Substitutions in a nanobody directed at a DUF2513 domain-containing protein

The target was a DUF2513 domain-containing protein from Fannyhessea vaginae.

Target sequence: MKRDMAIIREILLLCEQAHSGFDLLSVCTSQDERDLYAYHVQLLDDGGYIIANVKRTAGGHAITVYIERMTWAGTELLESLRNESVFKETMKRLAKTAGAFSVSLIQSIAAEELRKLVS

Starting nanobody, numbered sequentially along the chain: QVQLVESGGGLVQAEGSLRLSCLVSGDLFSDFSLGWYRQAPGKQREFVARITSSGSTLYADSVRGRFTISKDNSKKTLYLQMGSLQPEDTAVYYCRLYTLPQYWGQGTQVTVSS

The predicted pose of the binder on its target:
Amino acid sequence: MKRDMAIIREILLLCEQAHSGFDLLSVCTSQDERDLYAYHVQLLDDGGYIIANVKRTAGGHAITVYIERMTWAGTELLESLRNESVFKETMKRLAKTAGAFSVSLIQSIAAEELRKLVS
Amino acid sequence: QVQLVESGGGLVQAEGSLRLSCLVSGDLFSDFSLGWYRQAPGKQREFVARITSSGSTLYADSVRGRFTISKDNSKKTLYLQMGSLQPEDTAVYYCRLYTLPQYWGQGTQVTVSS
């Protein structure tokens, strides 16, 4: 699996809609969806953007994906990605650089695109 | 409020094609994933395809290479192009908006005759 920033953005938006912790797998009915989203939840948790619990079978299939909340860093990441036109242009520019994947680079480019909208 | 309305279902012969549409009201269309699910008689509802807000796609193994999910943000419409249809594709097809709470359409019947 590869990190998909659209899925990252979607998970953060879901966290914002939730008024408390929630089970992400309650909205995934297939194992493929569960594994795809669990991969991204694990990345967000490892990076300190959310607080989550991911449990897997011995075969690696996700059986628990509970998100408690976004952290402060998670909220800042969401603000960088929230505006759809900023997000799309940021990802378009990243595609031209052949896959610069750091979150700090993404946020820097998103800030540039956001400044264009404000000016 | 969000409403999802499927259309395009019907009877088609094996190896035929069909295009499903799902019109989504409200402001959430562009920000969240959309998907197609199906339910055959006597079976649980199963995942067919998902498209993210940026257009990335995921397919069930049973339909990969035969079905194509797409969307048009300006029309707030989700599509499922179904090709090489087989009798086992017979089901009620549902569209879904992946929000909290999640929204489902009422379904459209697809019947593939042998």
């Amino acid at each position: 699996m590869k990190r998909d920033m659209a899925i990252i953005r979607e998970i953060l938006l879901l966290c914002e809609q939730a008024h408390s912790g929630f089970d992400l797998l309650s909205v995934c009915t297939s194992q493929d969806e569960r594994d795809l989203y669990a991969y991204h939840v694990q990345l967000l948790d490892d990076g300190g953007y959310i607080i989550a619990n991911v449990k897997r079978t011995a075969g690696g299939h996700a059986i628990t994906v509970y998100i408690e909340r976004m952290t402060w860093a998670g909220t800042e990441l969401l603000e960088s990605l929230r505006n759809e036109s900023v997000f799309k242009e940021t990802m378009k520019r990243l595609a031209k650089t052949a896959g610069a994947f750091s979150v700090s680079l993404i946020q820097s480019i998103a800030a540039e695109e956001l400044r264009k909208l404000v000016s | 409020q969000v409403q999802l309305v499927e259309s395009g279902g019907g009877l088609v012969q094996a190896e035929g094609s069909l295009r499903l549409s799902c019109l989504v009201s409200g402001d959430l269309f562009s920000d969240f994933s959309l998907g197609w699910y199906r339910q055959a008689p006597g079976k649980q509802r199963e995942f067919v395809a998902r498209i993210t807000s940026s257009g990335s796609t995921l397919y069930a193994d049973s339909v990969r290479g035969r079905f194509t999910i797409s969307k048009d943000n300006s029309k707030k419409t989700l599509y499922l192009q179904m090709g090489s249809l087989q009798p086992e594709d017979t089901a009620v097809y549902y569209c879904r908006l992946y929000t909290l709470p999640q929204y489902w359409g009422q379904g459209t019947q697809v019947t593939v005759s042998s």

Nothing was measured in the laboratory, and all structures and outcomes were computational predictions.

The first design combined S53T and S54D in CDR2 and ranked lower than the starting sequence. Like the serine it replaced, T53 only grazed target A6 and R9. D54 rested against target A6 but brought a negative charge close to target D4, so repulsion may have contributed.

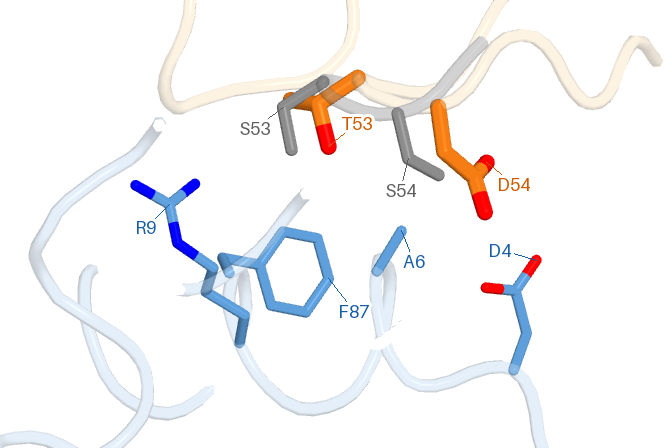
S53T and S54D near target D4, A6, R9 and F87, with old side chains in gray, new ones in orange and target residues in blue. Each close-up shows one of several predicted models, with close polar atoms joined by dashes; the text goes by what most predictions agree on, which may be fewer bonds.

R96Y in CDR3 was predicted to be advantageous. Both arginine and tyrosine lay against target V27 and hydrogen-bonded to its backbone, so the local contacts did not explain the gain. Elsewhere, the backbone of binder S53 acquired a hydrogen bond to target E10. This design became the parent sequence, against which subsequent substitutions were compared.

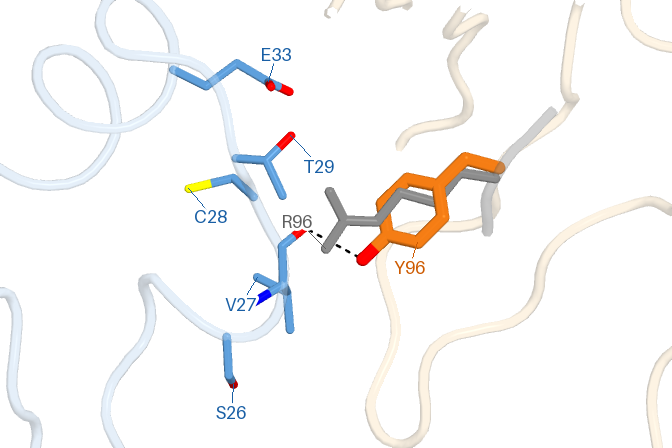
R96Y beside target S26, V27, C28, T29 and E33.

Pairing D31E in CDR1 with R50N in CDR2 weakened predicted binding. D31 had formed a salt bridge with target R9 and touched L13, whereas the longer glutamate scarcely met either. R50 had made salt bridges with target E10 and E33, packed against E33 and Y37, and hydrogen-bonded to that tyrosine. The smaller asparagine offered only a hydrogen bond to E33. Either set of losses could have been responsible.

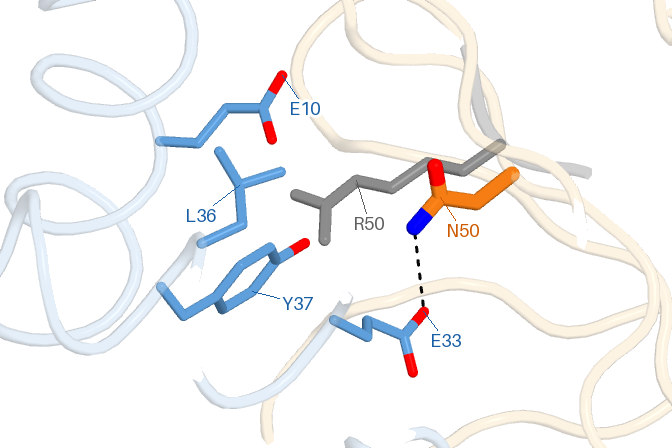
R50N among target E10, E33, L36 and Y37.

S33D in CDR1, together with S54L, was computed to be strongly unfavorable. Binder S33 had hydrogen-bonded to target E10 through both backbone and side chain. Aspartate replaced these bonds with a probably repulsive approach between two acids, and binder S53 also lost its bonds to E10. L54 gained packing against target A6, F87, K88 and M91, but its own effect could not be separated.

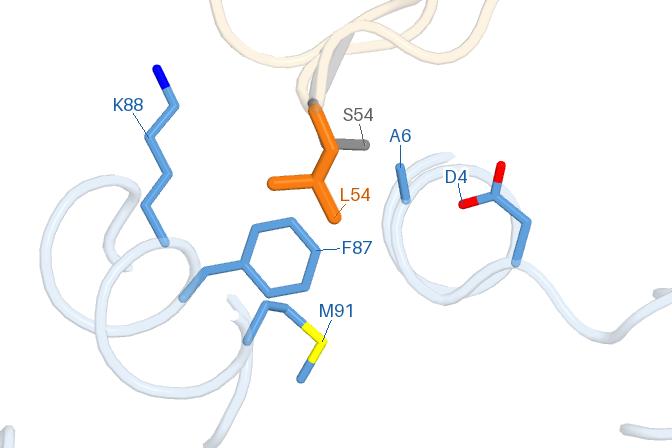
S54L with target D4, A6, F87, K88 and M91.

A design carrying S33L and the CDR2 substitution L58M ranked far lower. It could not be placed reliably on the target, leaving its contacts unknown. In the parent sequence, S33 had bonded to target E10 and L58 had leaned on target D32. Leucine lacks the serine hydroxyl, a plausible cause, although the methionine may also have mattered.

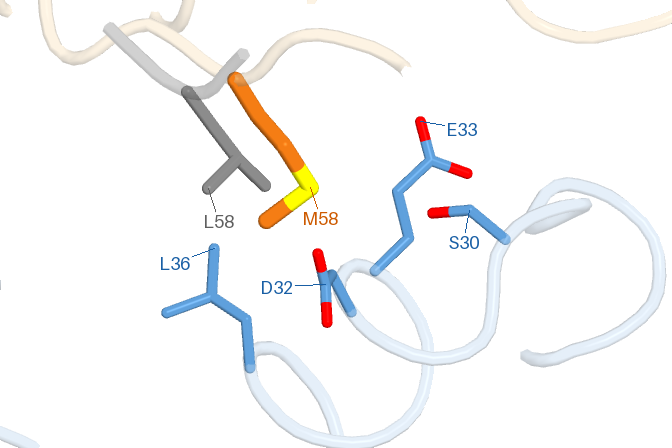
L58M near target S30, D32, E33 and L36.

For L100P in CDR3, the predicted effect was strongly negative. Leucine had packed against target L14, A18, F22 and V27 while its backbone hydrogen-bonded to Q17. Proline retained only the L14 and A18 contacts, and binder S53 lost its bonds to target E10. Having a short, rigid ring and no amide hydrogen, proline probably suited neither the hydrophobic patch nor the backbone bond.

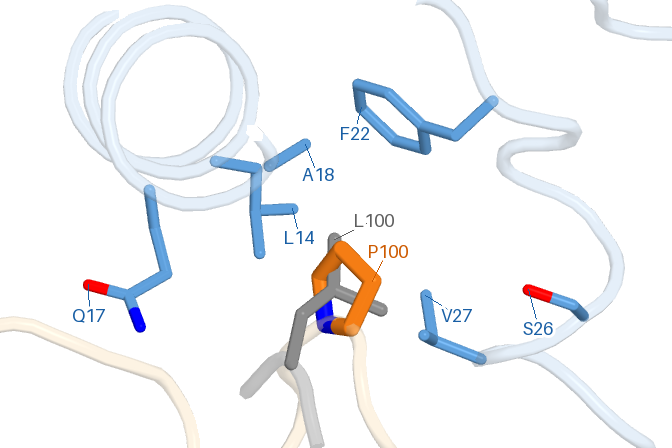
L100P against target L14, Q17, A18, F22 and V27.

With S30K in CDR1 and R50F, predicted binding was stronger. Binder position 30 stayed peripheral, the lysine just brushing target R9 and E84. F50 gave up the salt bridges to target E10 and E33 and the hydrogen bond to target Y37, but kept the packing against E33 and Y37 and extended it to L36. An aromatic ring thus appeared able to replace a positive charge beside these acids, although neither substitution was tested alone. Both joined R96Y in the parent sequence.

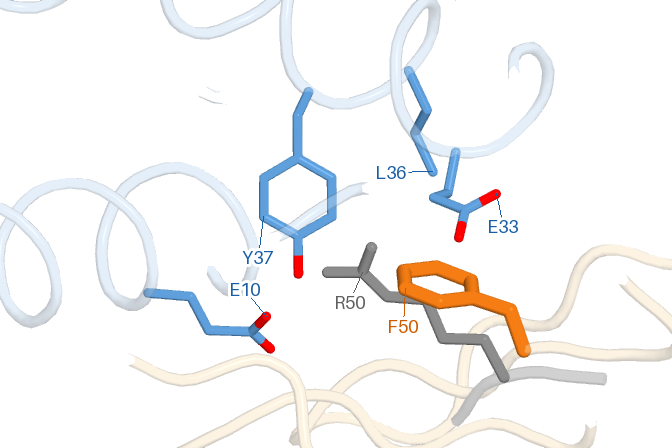
R50F among target E10, E33, L36 and Y37.

The adjacent CDR1 substitutions D31Y and F32I were predicted to be severely damaging. No dependable model of the complex emerged. Tyrosine could not reproduce the salt bridge from D31 to target R9, and isoleucine may have covered target L13, L14 and Q17 less well than the broad ring of F32.

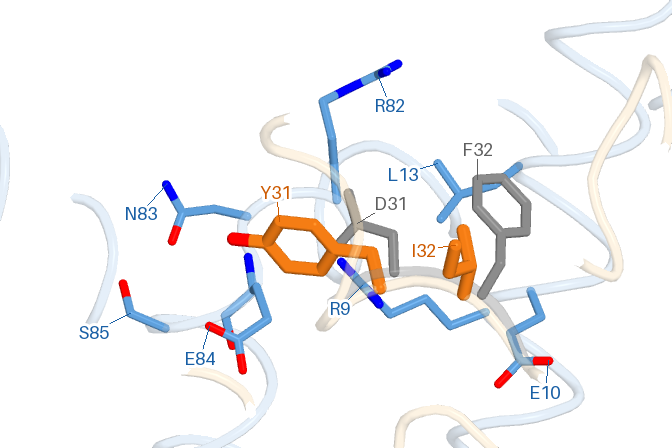
D31Y and F32I overlaid on the parent pose, near target R9, E10, L13 and E84.

Introduced alone, S54D ranked far below the parent sequence. The serine had made only glancing contact with target D4 and A6, yet the variant had no trustworthy placement. Repulsion from D4 was a reasonable inference, suggesting that even a lightly engaged position could be sensitive to charge.

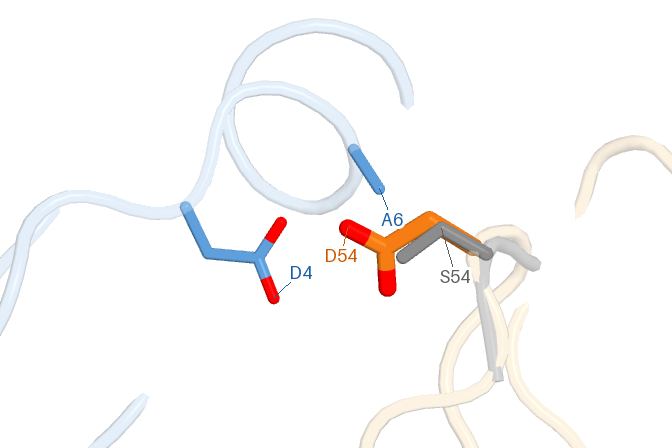
S54D overlaid on the parent pose, beside target D4 and A6.

Combining S33R with S54D was computed to be highly unfavorable. R33 exchanged the serine's hydrogen bonds to target E10 for salt bridges with E10 and E33, and still bonded to target Y37. However, binder F50 lost contact with target L36, binder T52 lost target I7, and D54 again lay near target D4. Since S54D alone had been very costly, the result showed only that arginine did not rescue it.

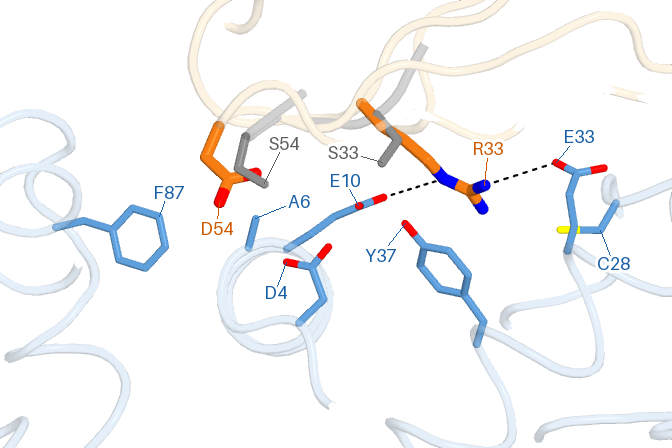
S33R and S54D with target D4, A6, E10, E33 and Y37.

Y98E in CDR3 made predicted binding much weaker. The tyrosine had packed against target V27, C28 and E33 and hydrogen-bonded to E33. The variant's orientation was uncertain, but glutamate presumably sacrificed the ring's packing while setting a negative charge beside E33.

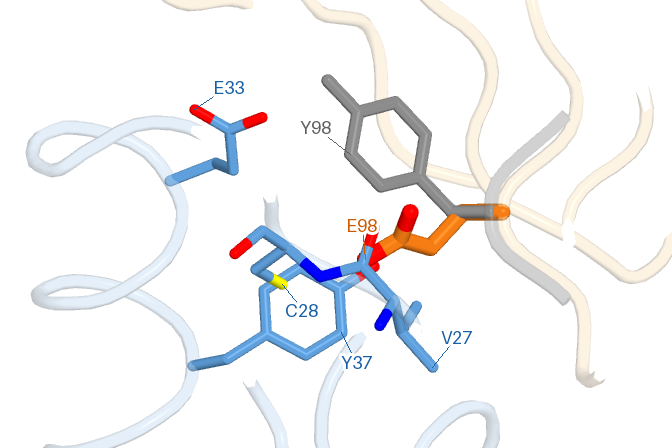
Y98E superimposed on the parent pose, with target V27, C28, E33 and Y37.

Y98V with L100Q had a large negative predicted effect. New contacts could not be assigned with confidence. Valine lacked the reach and hydroxyl with which Y98 had engaged target E33, and polar glutamine was probably a poor match for target A18, F22 and V27, where L100 had rested.

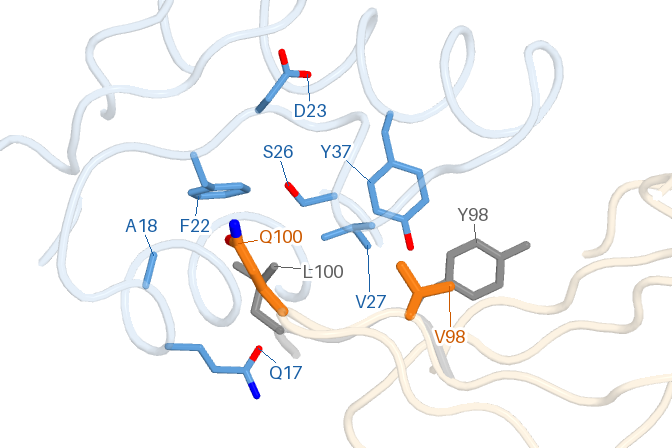
Y98V and L100Q superimposed on the parent pose, near target Q17, A18, F22, V27 and Y37.

The design bearing F32W and L100R ranked much lower. Its position on the target was unresolved. Tryptophan may have crowded the surface that F32 had occupied on target L13, L14 and Q17, while arginine would have carried a charge into the nonpolar surroundings of L100.

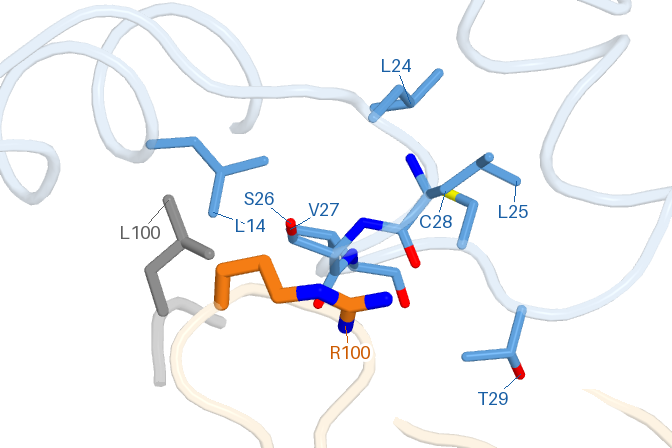
L100R laid onto the parent pose, with target L14, L24, L25, S26 and V27.

S53H and Y98V together were predicted to be very damaging. Histidine traded the serine's hydrogen bonds to target E10 for a bond to the backbone of target A6 and packing against A6 and F87. V98 still touched target V27 but no longer reached C28 or E33. Binder Y37 and Y96 also lost their hydrogen bonds to the target, suggesting that the disturbance spread beyond the substituted sites.

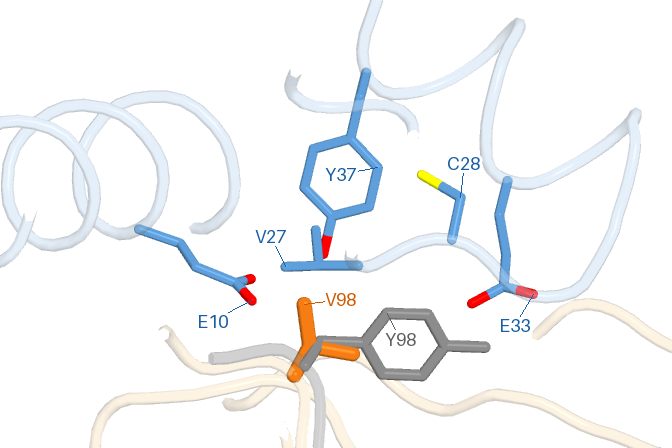
Y98V among target E10, V27, C28, E33 and Y37.

Predicted binding was far weaker with S54E and L100P. No reliable complex was obtained, but both substitutions echoed earlier liabilities. Glutamate would have put an acid where serine had grazed target D4, and proline had previously cost the backbone bond to target Q17 and the packing against F22 and V27.

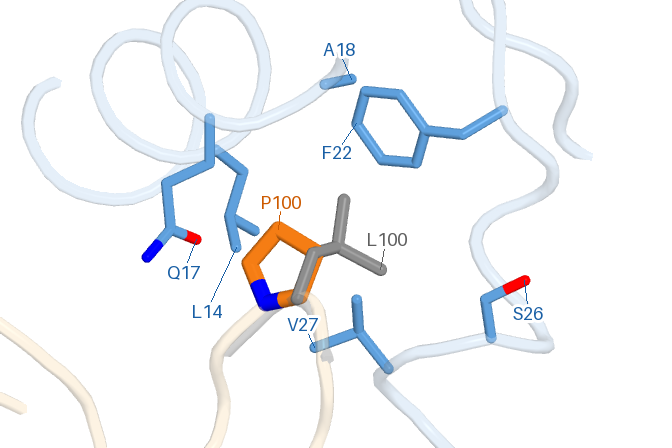
L100P laid onto the parent pose, near target L14, Q17, A18, F22 and V27.

The single substitution Y98K was computed to be unfavorable. Lysine formed a salt bridge with target E33, bonded to the backbone of V27 and packed against target V27, E33 and Y37. The tyrosine's contact with target C28 disappeared, however, as did the contacts of binder Y37 and F47 with E33 and the bond from binder Y96 to V27. The penalty was smaller than for glutamate, consistent with an acidic site, but a complementary charge apparently could not replace the aromatic ring.

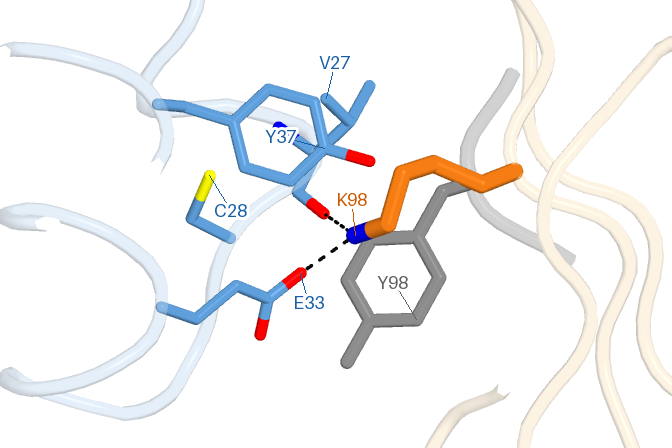
Y98K beside target V27, C28, E33 and Y37.

K30R combined with S33N ranked far lower than the parent sequence. The modelled arrangement was too uncertain to interpret. K30 had only skirted target R9 and E84, whereas S33 had hydrogen-bonded to target E10 and Y37. A poor fit of the larger asparagine therefore seemed the likelier cause, though it was not isolated.

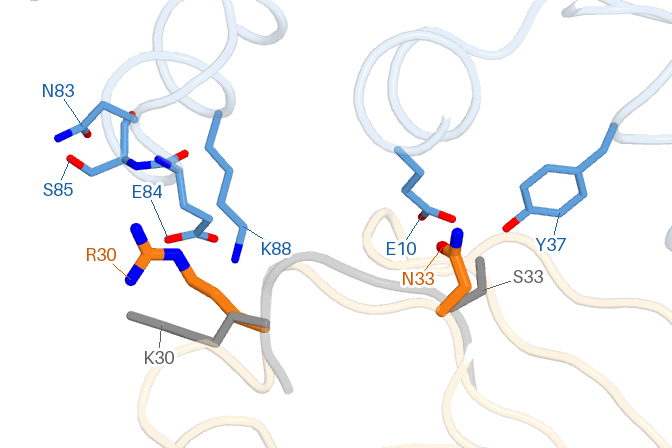
K30R and S33N overlaid on the parent pose, with target E10, Y37, E84 and K88.

The best design overall carried S30K, R50F and R96Y. It ranked far higher than the starting nanobody, and its interface was predicted with confidence.

Final sequence: QVQLVESGGGLVQAEGSLRLSCLVSGDLFKDFSLGWYRQAPGKQREFVAFITSSGSTLYADSVRGRFTISKDNSKKTLYLQMGSLQPEDTAVYYCYLYTLPQYWGQGTQVTVSS

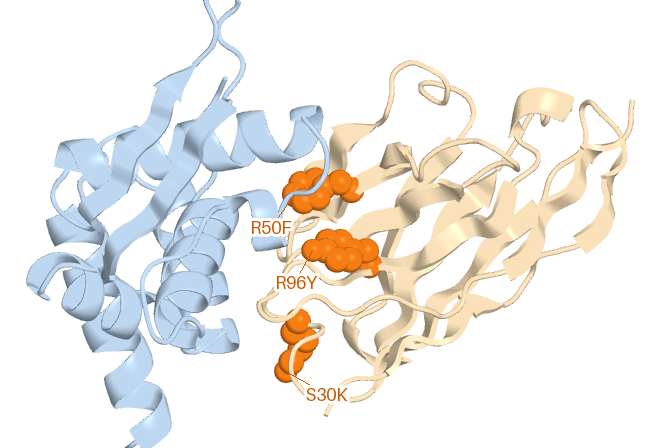
The whole final complex, with the target in pale blue, the binder in pale orange and the side chains changed by S30K, R50F and R96Y as orange spheres.

Taken together, the predictions favored aromatic packing and neutral hydrogen-bonding groups against this partly acidic surface. Tyrosine was preferred at binder positions 96 and 98, the former beside target V27 and the latter spanning V27, C28 and E33. Phenylalanine at 50, introduced alongside a peripheral lysine at 30, suited target E33, L36 and Y37, and the binder's framework residues Y37 and F47 also engaged E33. Leucine at 100 supplied hydrophobic packing and a backbone bond to target Q17. On the less direct evidence of paired substitutions, the predictions also favored small serines at 33 and 53 for target E10, aspartate at 31 for target R9, and phenylalanine at 32 for target L13, L14 and Q17. They argued against acids at binder positions 33, 54 and 98, larger side chains at 33, loss of the ring at 98, and proline or polar residues at 100.